Substitutions in an antibody Fv modelled against SpoVG

The starting design is an antibody Fv whose heavy chain (HC) and light chain (LC) sit mainly across strands and loops of the putative septation protein SpoVG from a Clostridiales bacterium. All structures and binding outcomes here are computed predictions, and none comes from an experiment.

Target: MVITDVKVRRINSDSKMKAVVSITIDDMFVVHDIKIIDGINGLFVAMPSRKIGDSDYRDIAHPINSETRSYLQEVIFKAYQEQIAADQEAAEQVDVADEAL

Starting design: VH: EVQLVESGGGLVQPDGSLRLSCAVSGYFYGSRYNYNWIRQAPGKGLEWVASVNAYGKSNYNPSVKGRITISRDDSKNTFYLQMNSLRAEDTAVYYCARTYYGDDGTLFDVWGQGTLVTVSS VL: DIQLTQSPSSLSASVGDRVTITCRASQSLIHSGSNELNWYQQKPGKAPKLLIYAASSLYSGVPSRFSGSGSGTDFTLTISSLQPEDFATYYCQQSRSLPFTFGQGTKVEIK

Binder residues carry an HC or LC label, and numbering runs sequentially along each chain. The first HC loop lies against target A46, M47 and Y57 to D59, while the second reaches target N41 and the helix bearing R69. The third spans target K16, F44 and Y57. The LC loops meet target K16, D38, I40, D54 and S55. Each trial alters the template, the best design so far, and is compared with it.

1. What does HC Y55Q + LC S34I do? Result: The pair is computed to be neutral, and the template stays. In CDR-H2, glutamine keeps tyrosine's contact with target R69 but gives up Q73 and V45, including a backbone hydrogen bond. The salt bridge from HC D74 to target R69 also goes. In CDR-L1, isoleucine rests against target K16, which serine only grazed.

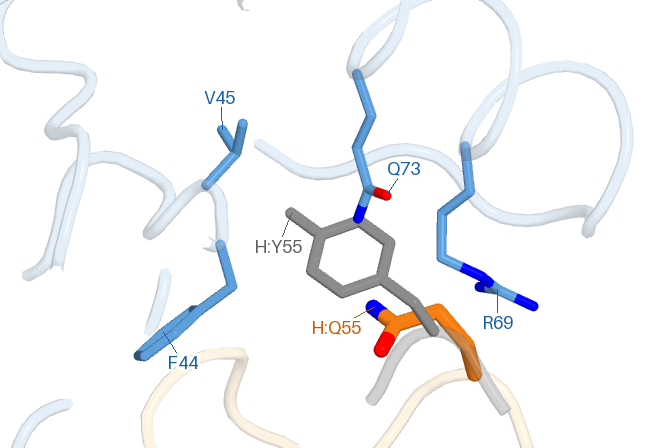
HC Y55Q, with the old side chain gray, the new one orange, and target F44, V45, R69 and Q73 blue. Dashes in these pictures mark polar contacts in a single prediction; some don't hold up in repeat predictions, and the text doesn't count them.

2. How does HC Y101W + LC S97F fare? Result: It is expected neither to help nor to hurt, and is set aside. Tryptophan in CDR-H3 covers target G39, I40 and F44, as tyrosine did. Phenylalanine in CDR-L3, like serine, only brushes target I40, so the larger side chains find no new partners.

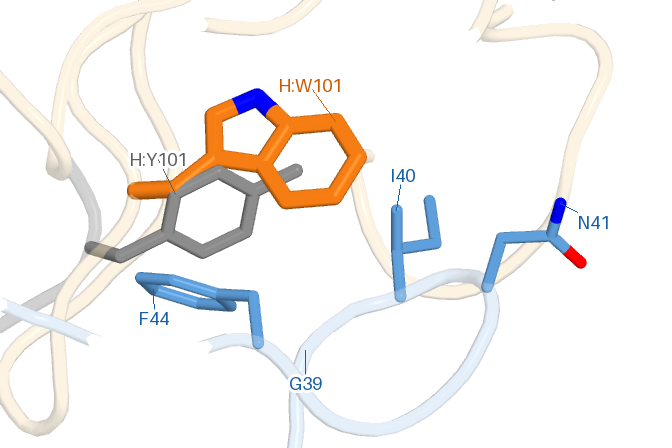
HC Y101W beside target G39, I40, N41 and F44.

3. What follows from HC G102L? Result: The calculation shows little preference, so glycine stays. Either residue at this CDR-H3 position only skims target K16, suggesting that leucine has little surface to bury itself against.

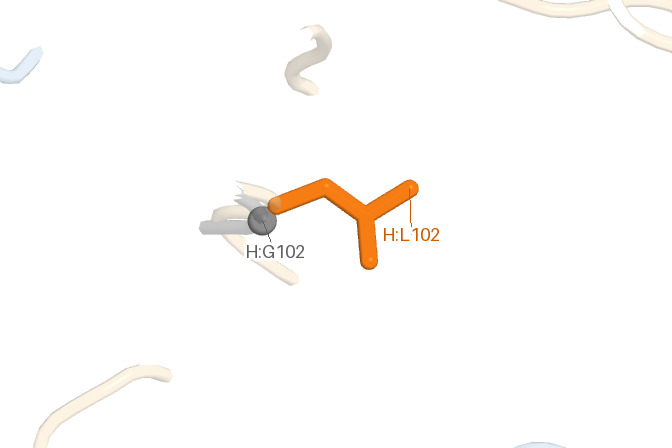
HC G102L, with no target residue near enough to draw.

4. What does HC Y55Q do alone? Result: It is favored by the calculation and enters the template. Glutamine again keeps target R69 while releasing V45 and Q73, and HC D74 again loses its salt bridge. Elsewhere, HC D103 gains contact with target M17. A flexible polar side chain may suit this spot by the helix, though the contacts do not clearly explain the gain. Comparison with trial 1 suggests that LC S34I cancels the benefit.

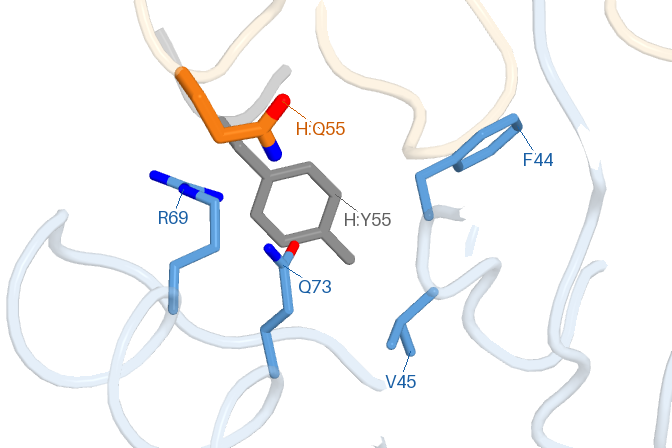
HC Y55Q near target F44, V45, R69 and Q73.

5. What is the effect of HC K57N? Result: This substitution is expected to hurt and is dropped. Lysine in CDR-H2 lies against target N41, whereas asparagine makes no lasting contact, probably because it is too short.

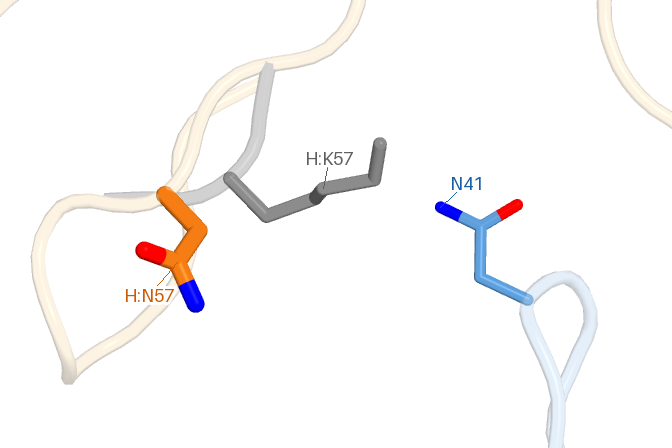
HC K57N with target N41.

6. How does HC R32Y + LC L98F compare? Result: The pair is strongly disfavored by the calculation and is discarded. Tyrosine in CDR-H1 removes a positive charge near target K35 and keeps A46, but loses I37. Phenylalanine in CDR-L3 retains target I40 and adds N41. Elsewhere, HC D103 loses a salt bridge to target K35, and LC H31 its hydrogen bond to target D38. These losses may outweigh any relief of repulsion, but neither substitution can be blamed alone.

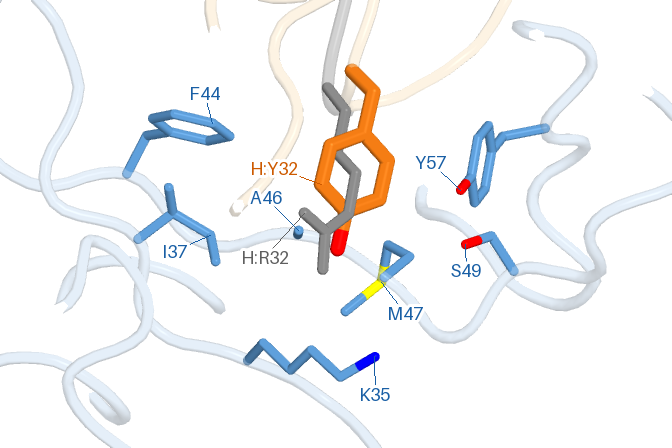
HC R32Y among target K35, I37, A46, M47 and S49.

7. What happens with HC A54I? Result: The computed effect is about neutral, so alanine remains. Isoleucine in CDR-H2 leans on target R69, which alanine scarcely reached, while HC K57 slips off target N41. The gain and loss may balance.

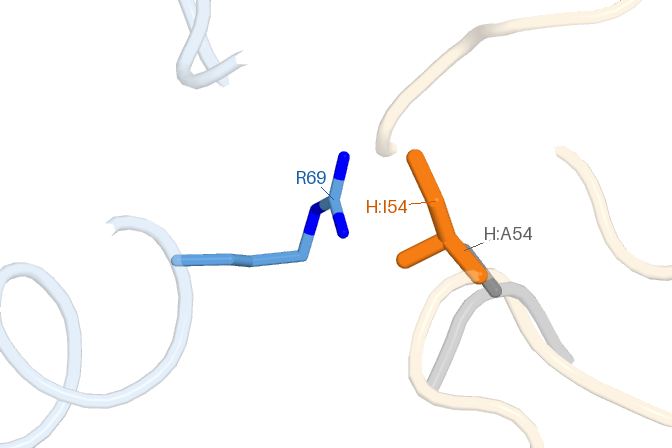
HC A54I next to target R69.

8. What comes of HC Y101D + HC V110L? Result: This CDR-H3 pair is computed to be favorable and joins the template. Aspartate keeps target F44 but gives up the ring's packing against G39 and I40. Leucine loses valine's faint touch on target S55. These contacts do not explain the improvement, although an aromatic ring appears dispensable at HC 101.

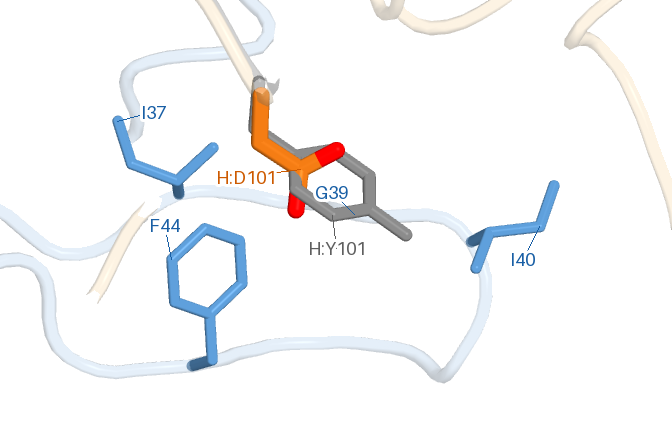
HC Y101D facing target I37, G39, I40 and F44.

9. What does HC N59W + HC Y100G change? Result: It is computed to be unfavorable, and the template stands. Tryptophan in CDR-H2 replaces a hydrogen bond to target N41 with packing. Glycine in CDR-H3 abandons target Y57 and only grazes S55. LC hydrogen bonds to target D54 and S55 also disappear, and new contacts with target D56 apparently fail to compensate.

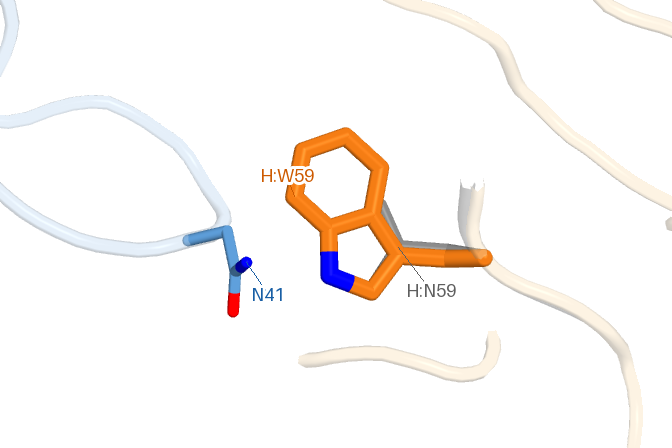
HC N59W beside target N41.

10. How does LC G33S + LC L98V fare? Result: Together they are expected to hurt, and neither is kept. Serine in CDR-L1 hydrogen-bonds to target D14, which glycine hardly met. The shorter valine in CDR-L3, however, largely withdraws from target I40. That loss, with reduced CDR-L1 packing against target D38 and K16, may cost more than the polar contacts return.

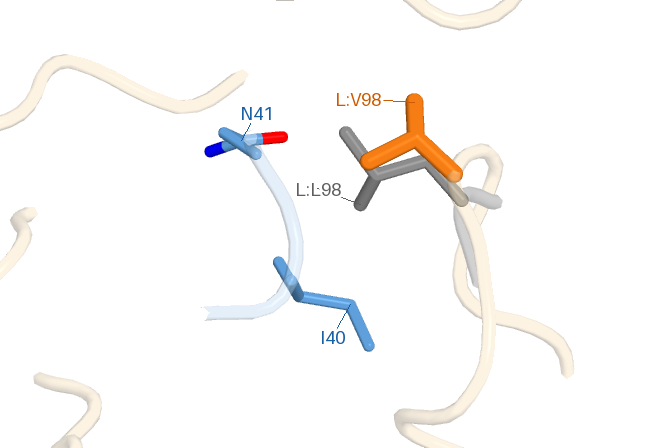
LC L98V near target I40 and N41.

11. What is the effect of HC R98L? Result: It is computed to be highly unfavorable, so arginine stays. From the base of CDR-H3, arginine hydrogen-bonds to the backbone of target S55, whereas leucine cannot and finds no stable partner. HC Y27 shifts its contacts, and HC D103 loses its salt bridge to target K35. A long, positive donor seems well matched to a target segment flanked by D54 and D56.

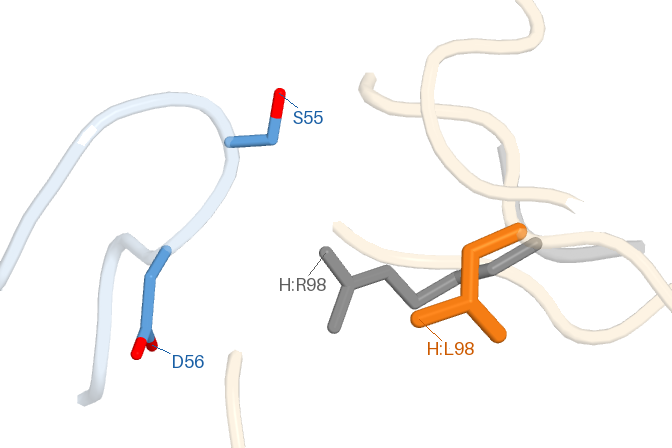
HC R98L with target S55 and D56.

12. What happens with LC H31Y? Result: The calculation disfavors it, and histidine is retained. Tyrosine in CDR-L1 preserves packing and hydrogen bonding with target D38 and adds K16. However, LC S32 loses its hydrogen bond to target K18, and LC S34 leaves target K16. The larger ring may unsettle its neighbors.

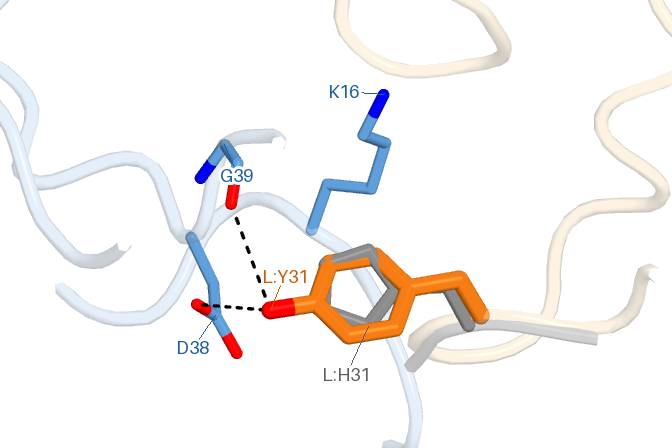
LC H31Y among target K16, D38 and G39.

13. What follows from HC D101G + HC G105A? Result: These CDR-H3 substitutions are expected to hurt greatly and are dropped. Glycine surrenders most of aspartate's contact with target F44, while HC 105 remains at the fringe of target K16. Contacts from other loops to target I37, D38 and K16 also go. Moving a glycine may reshape the loop, though the two effects cannot be separated.

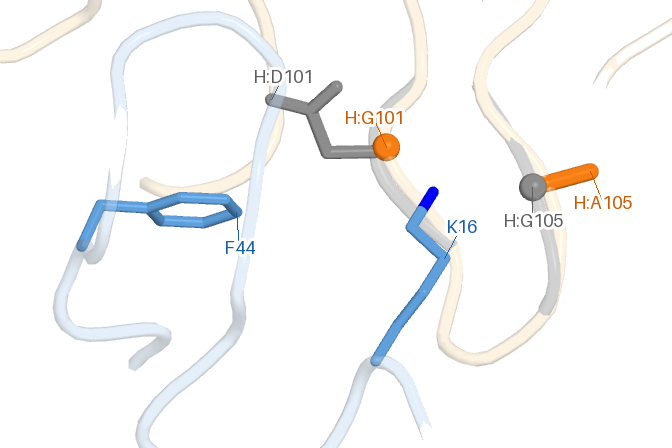
HC D101G + HC G105A with target K16 and F44.

14. How does LC Y59T compare? Result: It is neither favored nor disfavored by the calculation, and the template is unchanged. Threonine in CDR-L2 loses tyrosine's hydrogen bond to target S55 without replacing it, suggesting that this bond contributes little.

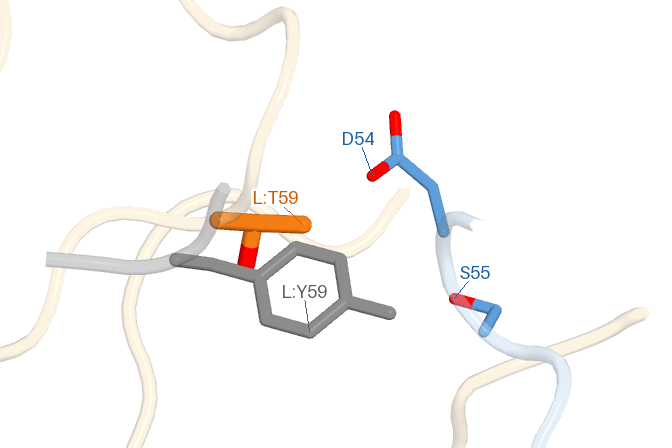
LC Y59T near target D54 and S55.

15. What does HC K57I + HC Y100R do? Result: The pair is expected to help and is carried into the template. Isoleucine loosens lysine's contact with target N41, while arginine lies along target Y57 as tyrosine did. HC R32 trades target I37 for hydrogen bonds to S49 and the M47 backbone. HC R98 exchanges its bond to target S55 for a salt bridge with D56. This rearranged polar network may explain the gain, which belongs to the pair jointly.

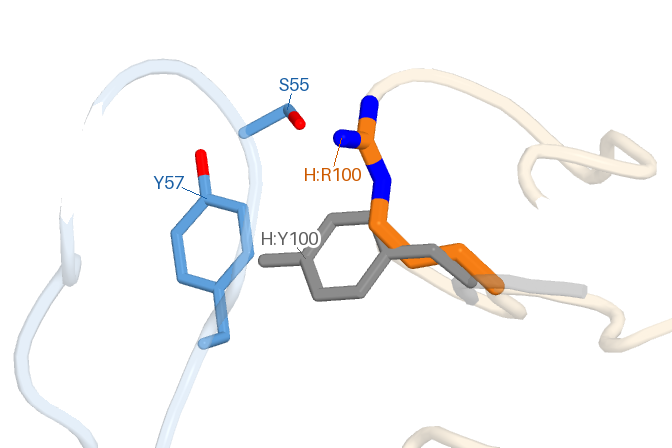
HC Y100R beside target S55 and Y57.

16. What comes of HC Y29F + HC S31G? Result: This CDR-H1 pair is disfavored by the calculation and left out. Phenylalanine loses tyrosine's contact with target H62. Glycine only brushes target F44 and V45, giving up serine's packing against A46 and hydrogen bonds to M47 and D59. HC R32 loses its new bonds too. Each substitution removes a hydroxyl that may help seat the loop.

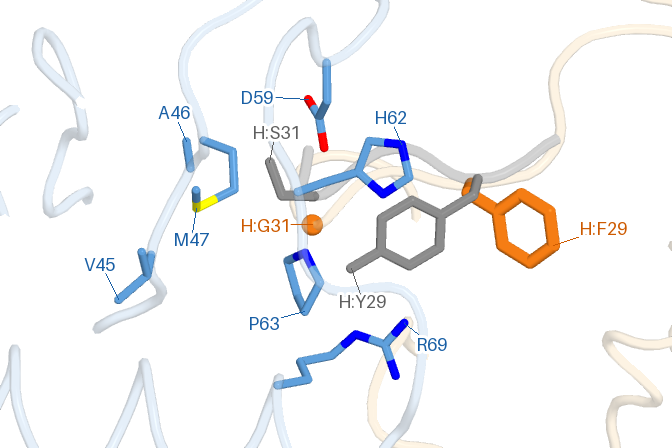
HC Y29F + HC S31G near target A46, M47, D59 and H62.

17. How does HC I57V + HC G105N fare? Result: The combination is computed to be unfavorable, and the template holds. Valine loses even isoleucine's light contact with target N41, and asparagine, like glycine, hardly meets target K16. CDR-H1 also rearranges, with HC F28 gaining contacts as HC Y27 and HC R32 lose some, so the cost may be indirect.

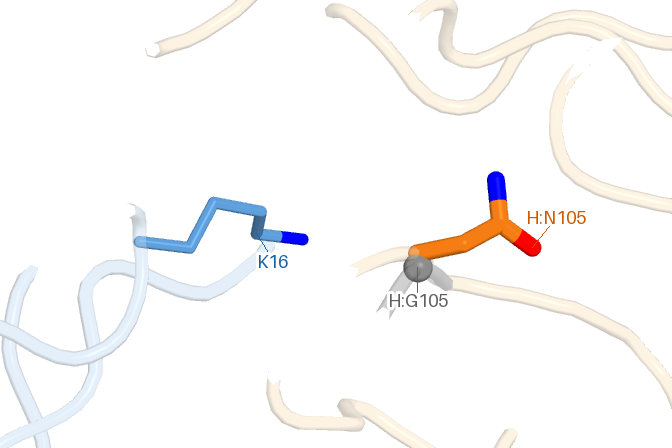
HC G105N with target K16.

The best design is the template from trial 15, carrying HC Y55Q + HC K57I + HC Y100R + HC Y101D + HC V110L. The calculation strongly favors it over the start, and its interface is predicted with confidence.

Final design: VH: EVQLVESGGGLVQPDGSLRLSCAVSGYFYGSRYNYNWIRQAPGKGLEWVASVNAQGISNYNPSVKGRITISRDDSKNTFYLQMNSLRAEDTAVYYCARTRDGDDGTLFDLWGQGTLVTVSS VL: DIQLTQSPSSLSASVGDRVTITCRASQSLIHSGSNELNWYQQKPGKAPKLLIYAASSLYSGVPSRFSGSGSGTDFTLTISSLQPEDFATYYCQQSRSLPFTFGQGTKVEIK

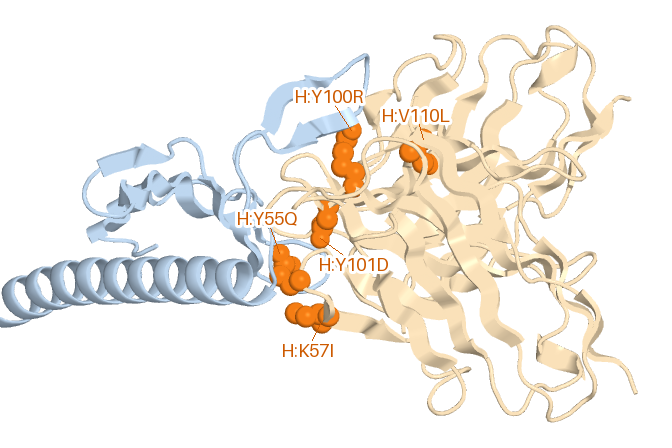
The final complex, with the target pale blue, the binder pale orange and the substituted side chains as orange spheres.

Against this target, the predictions favor a largely polar interface with some close packing. The clearest preference is arginine at HC 98, facing target D56. HC S31 and HC R32 supply hydrogen bonds around target M47, S49 and D59, while long or aromatic side chains at HC 100 and HC 33 cover target Y57. Glutamine is preferred to tyrosine at HC 55. Aspartate fits HC 101, where in the final model it meets target G39, I40 and F44 and bonds to the I40 backbone. The preferred light chain keeps LC H31 on target D38, acidic LC E36 on target K16, and hydrophobic LC L98 and LC F100 on target I40.

The predictions argue against leucine at HC 98, tyrosine at LC 31 and short side chains at HC 57. Paired trials add weaker evidence against introducing glycine at HC 31, 100 or 101, and against replacing HC G105 or LC L98. Extra bulk at the margins, as at HC 54 and HC 102, brings no expected benefit.